Student: How does an antibody grip a helical surface where arginines sit among aromatic and acidic side chains? That is the problem posed by this site on a core-binding (CB) domain-containing protein.

The target sequence: MALSYNVRFWEIRERAGRRKPFMVRRWTVSGLEKSESFMTVGLADSRRSKLMTAARDGQPFDEETGLPASELRTLKQRTTWYDLAHEYIDDRWARTPGNTRRTLADALATITPALMRPGATYAEPRVLRRALYSWAFNKNAWEQEPADDWQHALDWIKHNSLPVSSLAEVDVLRRALDALSRKLDGKPASAKTARRKRAAFNEALNTVVE

The starting antibody Fv: VH: EVKLHQSGAELVNPGASVKISCKAPGYPFNDDVIEWVKQRPGHGLEWIGEIYMNWNQGNYNEKFKDKATFTADTSSNTAYMQLSSLTSDDSAVYYCAKMNLRYWGQGTTVTVSS VL: DIELTQSPSSMYASLGERVTITCKASQDINKFLNWFQQKPGKSPKTLIYHSSTLMDGVPSRFSGSGSGQDYSLIISSLEFEDMGIYYCLQTNSYPATFGGGTKLELK

Predicted structure:
Amino acid sequence: MALSYNVRFWEIRERAGRRKPFMVRRWTVSGLEKSESFMTVGLADSRRSKLMTAARDGQPFDEETGLPASELRTLKQRTTWYDLAHEYIDDRWARTPGNTRRTLADALATITPALMRPGATYAEPRVLRRALYSWAFNKNAWEQEPADDWQHALDWIKHNSLPVSSLAEVDVLRRALDALSRKLDGKPASAKTARRKRAAFNEALNTVVE
Amino acid sequence: EVKLHQSGAELVNPGASVKISCKAPGYPFNDDVIEWVKQRPGHGLEWIGEIYMNWNQGNYNEKFKDKATFTADTSSNTAYMQLSSLTSDDSAVYYCAKMNLRYWGQGTTVTVSS
Amino acid sequence: DIELTQSPSSMYASLGERVTITCKASQDINKFLNWFQQKPGKSPKTLIYHSSTLMDGVPSRFSGSGSGQDYSLIISSLEFEDMGIYYCLQTNSYPATFGGGTKLELK
């Protein structure tokens, strides 16, 4: 984590024809430009004011994300299982053989739906599985946007995935282990399959041991 | 528009194997699931399973895991189903389908001679 | 596996008649139910998905409703081309499963 006090802000920029046309484009952290886009100028102004207040309060900013230290700490506390699993795929992809990529994606697509907020159930479990297995955990697919129904499922995952810190809870861990022992139809998986998926889960969790 | 084109009818001997193709040209990379369904008179329709074409990996109905094998050729956007050890119970019309069984191929009739 | 029970198994109806076909699931399927029509020797043609959403090109005389375990397909005014077999299927859970069908014949 590289922090800097060298932060500068510019006026909000409008980009016509965009879904989020108003941009807090112009803050730099150690000379590196950062931007964030919004639906309305009011939202962009509110965000810019928060960033300026953080700088005025003497907070350093992270050079990679462009975020003030207080927001970076909050973001790390809210890192979800989905965020971790997605980042794990991104970090490992290039050095992972093709068959291992497939088995890793399968394992993560099995465990991720089980690690949701209490009571949160996606209405299309088959679509959720497809979005996770064929897109979210397949980096080769990231070059294209997911299909609309997959995007809806992925957005739901992002809103409902548990914080990684929740995996210390016995009930949550039990749900994770139970999910790894079942096939997509809910029936028991083979011992070999369950072991393979458990190994992938453990590998992904180890990325937070820093 | 989703158009699925299947290979032609097959007349085969008991104990043999058959391979059915399903081509879905023009599909985007990130919409890669093809499903397979069996229809036999008097026995209704049965979901055989699906293939994730990007992974060349099948997910099978337990009832069919020892009967059907799915493969894919992503360069031609073609899915394949192989049926093995054919018996008269395998005589049926087989469909491929896409997008949660909303779009269907024209069907492939397999007849296992007695 | 989720069982789908269609009613009736067959029926006769007159042109212009309102037709209702029902499908009952053995458990909640969260509206992930499709209706399709099949004519003799032809492939399935999906009419409705997600319980009530009409496929493009399907006439507005077709409608679907339902939630939970209970679903209905309605043809508001039967036309000659509507004869055939109607099926429900659920796409909520693996494996996907199908109703037994409803054969619709002209009186």
């Amino acid at each position: 984590m590289a922090l800097s006090y060298n932060v500068r802000f510019w006026e909000i920029r409008e980009r016509a024809g965009r879904r989020k046309p108003f941009m807090v484009r112009r803050w730099t952290v150690s000379g590196l430009e950062k931007s964030e886009s919004f639906m309305t100028v009011g939202l962009a102004d509110s965000r810019r004011s928060k960033l300026m207040t953080a700088a005025r309060d003497g907070q350093p900013f992270d050079e990679e994300t462009g975020l003030p230290a207080s927001e970076l700490r909050t973001l790390k506390q809210r890192t979800t299982w989905y965020d971790l699993a997605h980042e794990y795929i991104d970090d490992r992809w290039a050095r992972t053989p093709g068959n291992t990529r497939r088995t890793l994606a399968d394992a993560l697509a099995t465990i991720t739906p089980a690690l949701m907020r209490p009571g949160a159930t996606y209405a299309e479990p088959r679509v959720l599985r497809r979005a996770l297995y064929s897109w979210a955990f397949n980096k080769n697919a990231w070059e294209q946007e997911p299909a609309d129904d997959w995007q809806h499922a992925l957005d739901w995952i992002k809103h409902n995935s548990l914080p990684v810190s929740s995996l210390a809870e016995v009930d949550v861990l039990r749900r994770a282990l139970d999910a790894l022992s079942r096939k997509l139809d809910g029936k028991p998986a083979s011992a070999k399959t369950a072991r393979r998926k458990r190994a992938a889960f453990n590998e992904a969790l180890n990325t937070v041991v820093e | 528009e989703v158009k699925l084109h299947q290979s032609g009818a097959e007349l085969v001997n008991p104990g043999a194997s058959v391979k059915i193709s399903c081509k879905a040209p023009g599909y985007p990379f990130n919409d890669d699931v093809i499903e397979w369904v069996k229809q036999r008179p008097g026995h209704g329709l049965e979901w055989i399973g699906e293939i994730y074409m990007n992974w060349n990996q099948g997910n099978y109905n337990e009832k069919f895991k020892d009967k059907a094998t799915f493969t894919a050729d992503t360069s031609s956007n073609t899915a394949y189903m192989q049926l093995s050890s054919l018996t008269s119970d395998d005589s049926a019309v087989y469909y491929c389908a896409k997008m949660n069984l909303r779009y269907w191929g024209q069907g492939t009739t397999v007849t296992v001679s007695s | 596996d989720i069982e789908l029970t269609q009613s009736p198994s067959s029926m006769y109806a007159s042109l212009g008649e309102r037709v209702t076909i029902t499908c009952k699931a053995s458990q909640d399927i969260n509206k992930f139910l499709n209706w399709f029509q099949q004519k003799p020797g032809k492939s399935p043609k999906t009419l409705i998905y997600h319980s009530s959403t009409l496929m493009d090109g399907v006439p507005s005389r077709f409608s679907g409703s339902g939630s939970g375990q209970d679903y209905s397909l309605i043809i508001s005014s039967l036309e000659f081309e509507d004869m055939g077999i109607y099926y429900c299927l659920q796409t909520n859970s693996y494996p996907a499963t199908f109703g037994g069908g409803t054969k619709l014949e002209l009186k």

Tutor: Burying charged groups strips away their water, so they generally need partners. All the structures and binding outcomes we discuss come from computation, not measurement. Numbering is sequential along each chain, and binder residues are marked VH or VL.

Student: What does VH Phe29→His + VH Leu101→Asn + VL Tyr94→Trp do?

Tutor: VL Tyr94, in CDR-L3, rests against target Arg126, Leu184 and Asp185. VH Leu101 grazes Arg126, and VH Phe29 has no regular partner. Predicted binding is reduced. The tryptophan keeps only Asp185, which suggests a poorer fit, though the other changes may contribute.

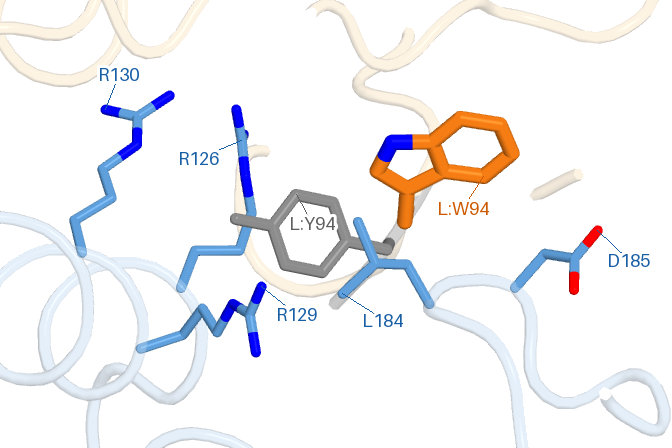
VL Tyr94→Trp, with the old side chain gray, the new one orange, and target residues including Arg126, Leu184 and Asp185 blue. Only one of the repeated predictions is pictured each time, with dashes for its possible hydrogen bonds; the discussion ignores those that don't recur across predictions.

Student: And VL Thr91→Trp?

Tutor: This CDR-L3 threonine lightly touches target Arg126. Computed binding goes down sharply, and the antibody cannot be placed reliably. There is probably too little room for an indole ring.

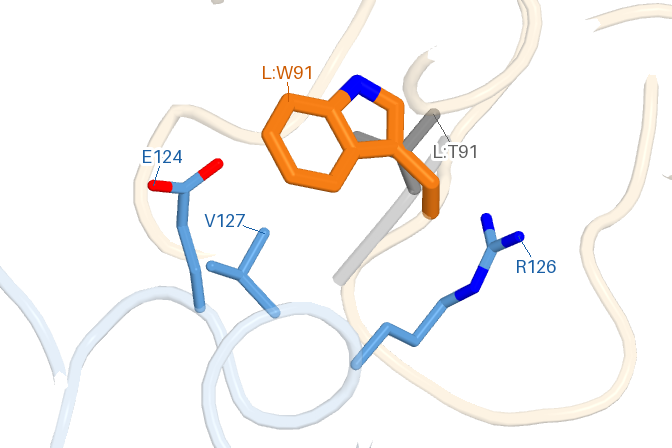
VL Thr91→Trp, overlaid near target Glu124, Arg126 and Val127.

Student: What about VH Arg102→Tyr, in CDR-H3?

Tutor: The arginine only brushes target Asp149. Replacing it is predicted to be very damaging, leaving no dependable pose. Lost charge attraction may matter, but so faint a contact hardly explains the size of the effect.

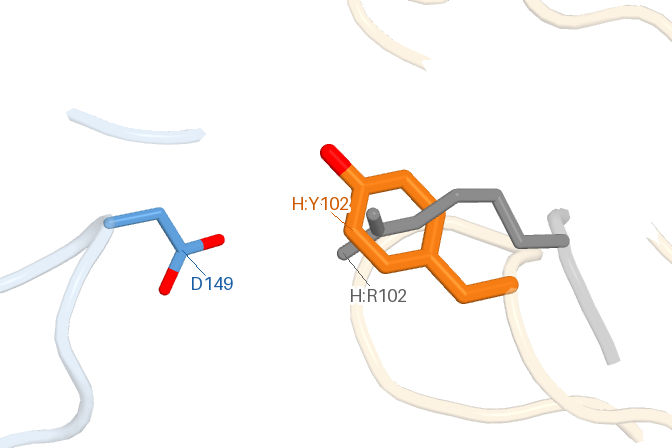
VH Arg102→Tyr beside target Asp149.

Student: How does VH Asp32→Tyr + VH Glu35→Asp + VH Glu50→Arg + VL Phe32→Ser fare?

Tutor: Both glutamates form salt bridges with target Arg126 and Arg130. VH Asp32 hydrogen-bonds to Ser134, and VL Phe32 lies against Ala123 and Glu124. The variant comes out far behind in the prediction, with its placement uncertain. Shortening one acid and reversing the other's charge plausibly leaves the target arginines unpaired, although neither change is isolated.

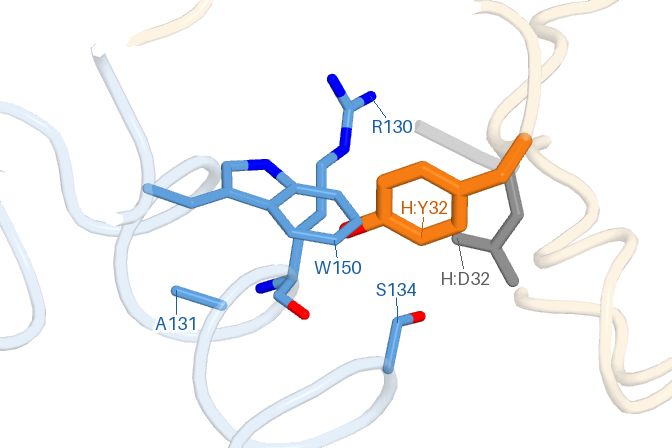
VH Asp32→Tyr, overlaid near target Arg130, Ser134 and Trp150.

Student: What happens with VH Tyr52→Gln + VH Arg102→Lys + VL Ser93→Asp?

Tutor: VH Tyr52, in CDR-H2, packs against target Arg130 and Tyr133. VH Arg102 skims Asp149, while VL Ser93 makes no lasting contact. This step is predicted to impair binding severely, and no clear pose emerges. Losing the ring may be responsible, since aromatic faces suit both arginine and tyrosine neighbours.

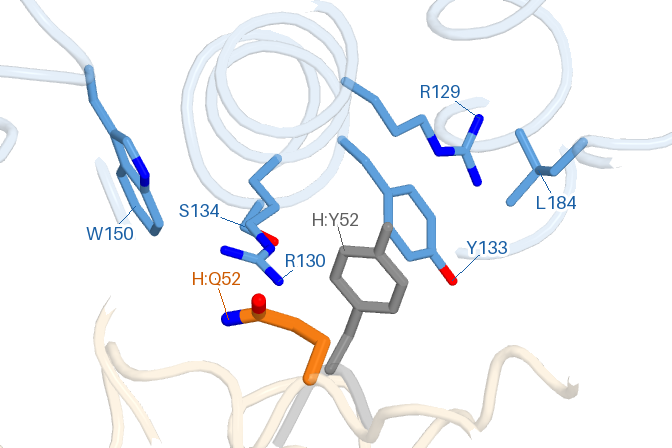
VH Tyr52→Gln near target Arg129, Arg130 and Tyr133.

Student: And VH Tyr52→Ile + VH Asn100→Asp + VH Leu101→Gln + VL Asn30→Asp?

Tutor: Besides that same ring, this replaces VH Asn100, which hydrogen-bonds to target Arg130. VH Leu101 and VL Asn30 just reach Arg126 and Ala123, respectively. Predicted binding is greatly reduced, with no trustworthy structure. Extra negative charge apparently cannot make up for what is lost.

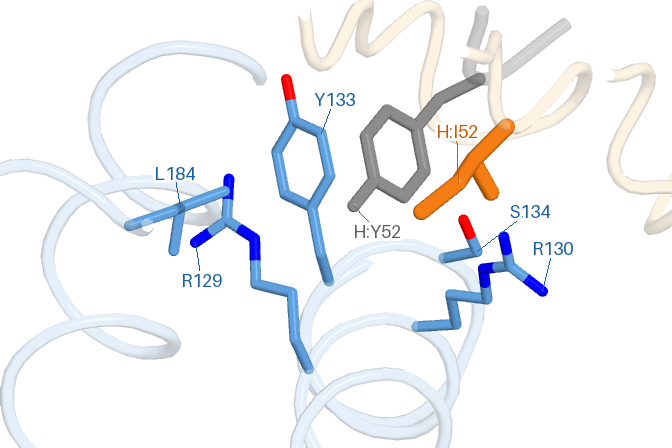
VH Tyr52→Ile, overlaid near target Arg130 and Tyr133.

Student: What of VH Asn30→Leu + VH Asn100→Arg + VL Thr91→Val?

Tutor: VH Asn30 hydrogen-bonds to the backbone of target Glu145, VH Asn100 bonds to Arg130, and VL Thr91 grazes Arg126. Computed binding goes down steeply, and the pose is unresolved. The new arginine might repel the target's arginines, but this step cannot separate the causes.

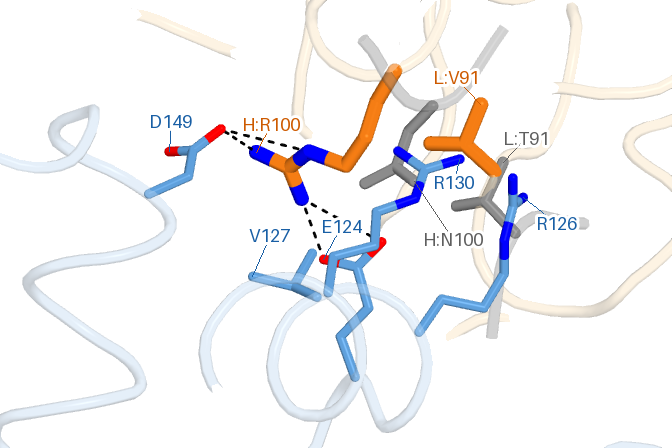
VH Asn100→Arg + VL Thr91→Val near target Glu124, Arg126 and Arg130.

Student: How about VH Gln57→His + VL Asn30→Tyr + VL Lys31→Gln?

Tutor: VH Gln57, in CDR-H2, packs and hydrogen-bonds with target Arg102. In CDR-L1, VL Asn30 brushes Ala123 and VL Lys31 has no stable contact. Predicted binding is improved, and this becomes the parent sequence. The histidine keeps target Arg102 and adds packing and a hydrogen bond with Tyr133, while VL Tyr30 settles against Ala123. VH Asn100 gains bonds to Glu124 and Arg126, although VH Glu50 loses its bridge to Arg126. The new rings may cover the surface better, but the credit belongs to the set.

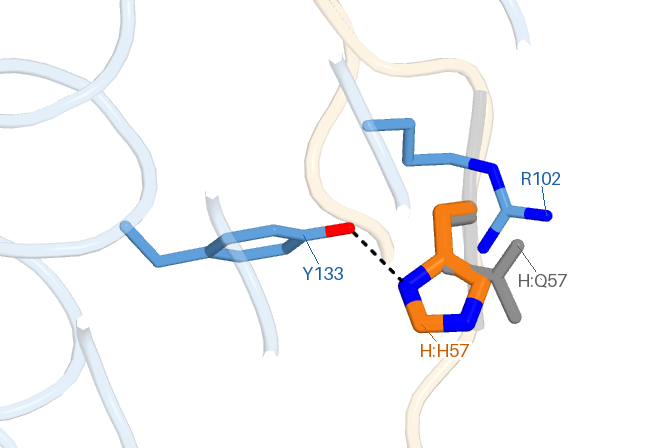
VH Gln57→His beside target Arg102 and Tyr133.

Student: From there, what does VH His57→Met + VH Asn100→Tyr + VL Tyr30→Ile do?

Tutor: VH His57 and VL Tyr30 make the contacts just described, and VH Asn100 bonds to target Glu124, Arg126 and Arg130. The variant comes out behind in the prediction. Methionine retains only packing with Tyr133, and isoleucine scarcely reaches Ala123. VH Tyr100 lies against Val127 and Arg130 and bonds to Asp149 and Trp150, which seemingly does not repay the losses.

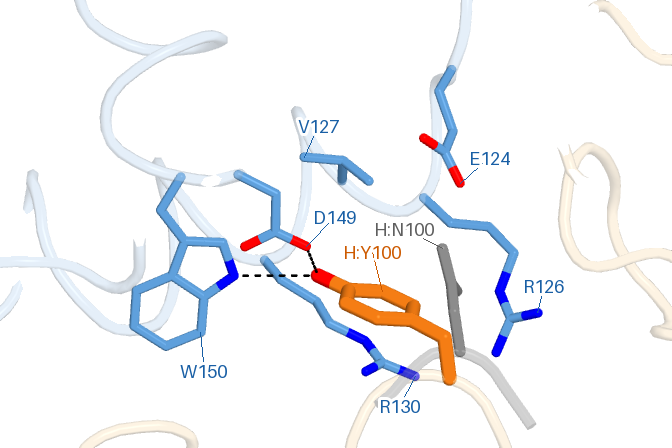
VH Asn100→Tyr among target Glu124, Arg126, Arg130, Asp149 and Trp150.

Student: And VH Phe29→Asn + VH Glu50→Leu + VH Tyr52→Gly?

Tutor: In the parent sequence, VH Phe29 rests on target Gln144, VH Glu50 pairs with Arg130, and VH Tyr52 covers Arg130 and Tyr133. The combination is predicted to be highly damaging and gives no reliable placement. A likely reason is that Arg130 loses a countercharge and an aromatic neighbour together.

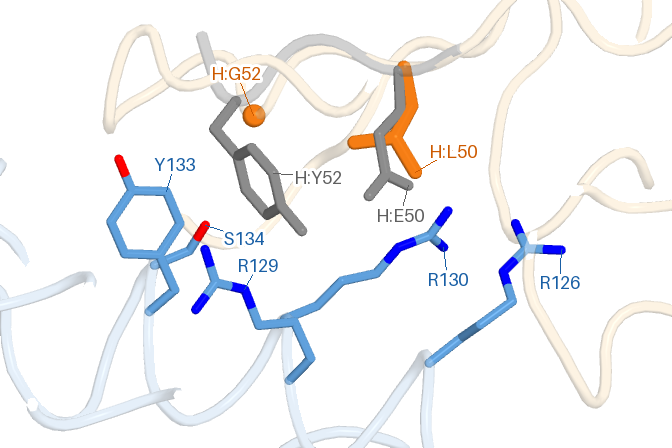
VH Glu50→Leu + VH Tyr52→Gly, overlaid near target Arg126, Arg130 and Tyr133.

Student: What about VL Pro95→Leu?

Tutor: This CDR-L3 proline has no consistent target contact. The change is predicted to be advantageous and joins the parent sequence. Leucine finds no partner either, but neighbouring VL Tyr94 gains packing with target Arg129, while VH His57 loses its Tyr133 contacts. Removing proline's backbone constraint may let the loop settle differently; the contacts alone don't explain the gain.

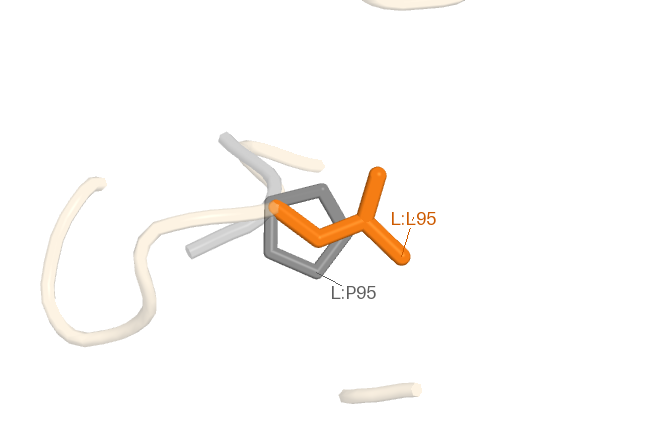
VL Pro95→Leu, with no target residue near enough to draw.

Student: What does VH Asn100→Arg do by itself?

Tutor: The asparagine now hydrogen-bonds to target Glu124 and Arg126. Predicted binding is much reduced, and no pose is convincing. This time the change is isolated: a long cation probably disrupts those bonds and crowds target Arg126 and Arg130.

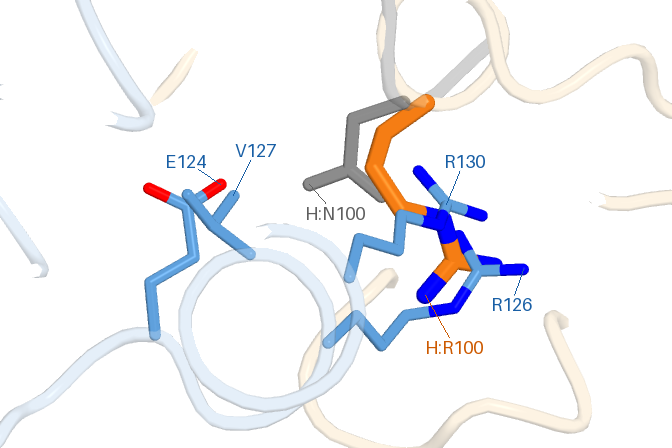
VH Asn100→Arg, overlaid near target Glu124, Arg126 and Arg130.

Student: How does VH Asn30→Tyr + VH Asp31→Glu + VH Glu35→Gln fare?

Tutor: In CDR-H1, VH Asn30 contacts target Gln144 and the Glu145 backbone, VH Asp31 leans on Trp150, and VH Glu35 bridges Arg126 and Arg130. Computed binding goes far down, leaving the pose in doubt. Glutamine has glutamate's size without its charge, so I suspect the lost salt bridges, though the other changes could matter.

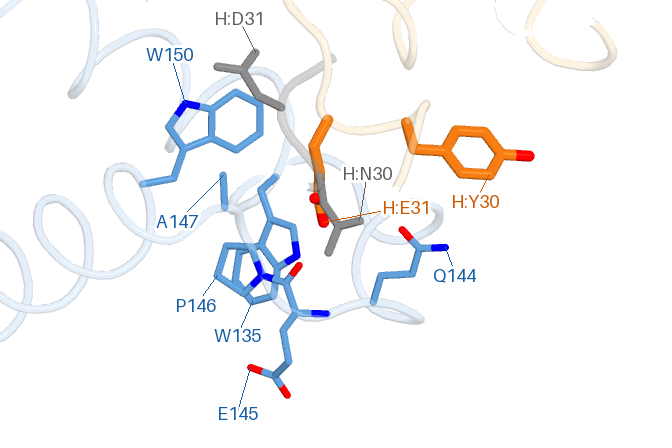
VH Asn30→Tyr + VH Asp31→Glu, overlaid near target Gln144, Glu145 and Trp150.

Student: And VH Asn30→Lys + VH Ile34→Val + VL Phe32→Val + VL Ser93→Ala?

Tutor: VH Asn30 has those same contacts, and VH Ile34 has none that persist. VL Phe32 lies against target Ala123 and Glu124, and VL Ser93 grazes Arg126. This variant comes out ahead in the prediction and becomes the parent sequence. The new VH residues make no steady contact, and the new VL residues touch only lightly. Elsewhere, VH Trp47 gains packing with Arg126, VH Asn54 bonds to the Ser134 backbone, and VH His57 regains its Tyr133 bond, while VH Asp31, VH Asp32 and VL Tyr94 give up some contact. The interface may be seating differently, but no single change can be credited.

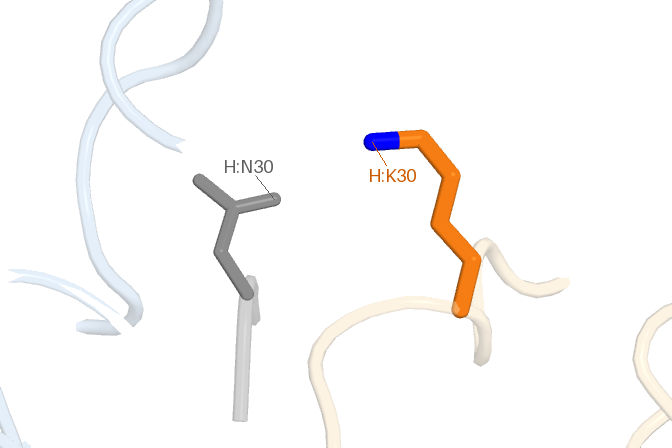
VH Asn30→Lys in an overlay, with no target residue near enough to draw.

Student: What about VL Tyr94→Phe?

Tutor: Its ring rests against target Leu184 and Asp185, and its backbone hydrogen-bonds to Arg126. Predicted binding is essentially unchanged, so the parent sequence keeps tyrosine. Phenylalanine preserves those contacts, and VL Ala93 adds a backbone bond to Arg126. The hydroxyl appears dispensable.

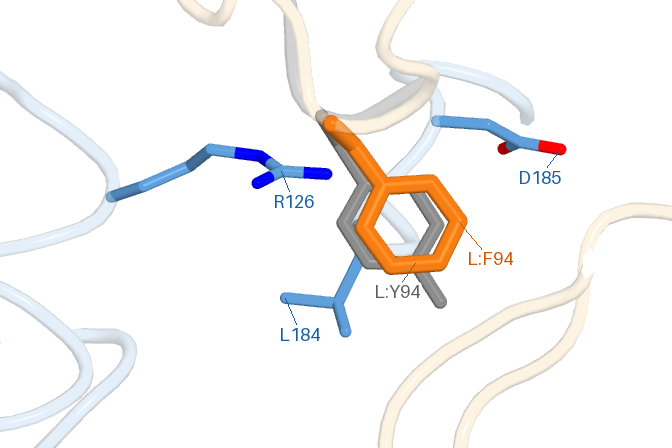
VL Tyr94→Phe beside target Arg126, Leu184 and Asp185.

Student: Which design is best overall?

Tutor: The one carrying VH Asn30→Lys + VH Ile34→Val + VH Gln57→His + VL Asn30→Tyr + VL Lys31→Gln + VL Phe32→Val + VL Ser93→Ala + VL Pro95→Leu. It comes out far ahead of the start in the prediction, with a confidently modelled interface.

Its sequence: VH: EVKLHQSGAELVNPGASVKISCKAPGYPFKDDVVEWVKQRPGHGLEWIGEIYMNWNHGNYNEKFKDKATFTADTSSNTAYMQLSSLTSDDSAVYYCAKMNLRYWGQGTTVTVSS VL: DIELTQSPSSMYASLGERVTITCKASQDIYQVLNWFQQKPGKSPKTLIYHSSTLMDGVPSRFSGSGSGQDYSLIISSLEFEDMGIYYCLQTNAYLATFGGGTKLELK

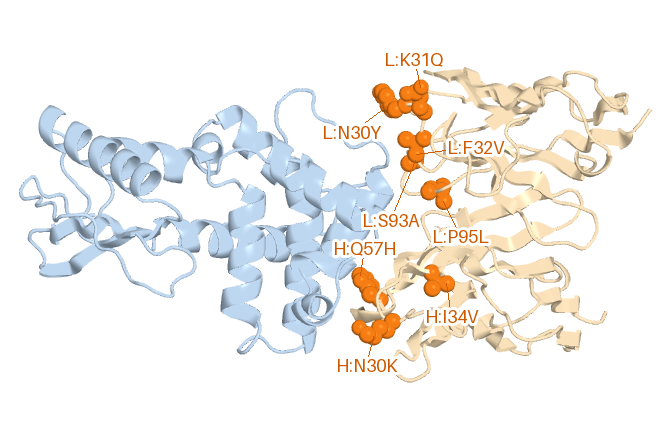
The whole final complex, with the target pale blue, the binder pale orange, and side chains that differ from the start as orange spheres.

Student: So what does this target want from a binder?

Tutor: The predictions favor well-placed acids and rings around target Arg126 and Arg130: glutamates at VH 35 and 50 and tyrosine at VH 52, though that evidence comes from combined changes. VH Trp55, never varied, packs broadly around target Trp93, Arg102 and Tyr133, with a hydrogen-bonding histidine at VH 57 alongside. They also favor a small neutral amide at VH 100, arginine at VH 102 facing target Asp149, tyrosine or phenylalanine at VL 94, and leucine over proline at VL 95. They argue against arginine at VH 100, tyrosine at VH 102, tryptophan at VL 91, and stripping target Arg130 of its acidic and aromatic partners.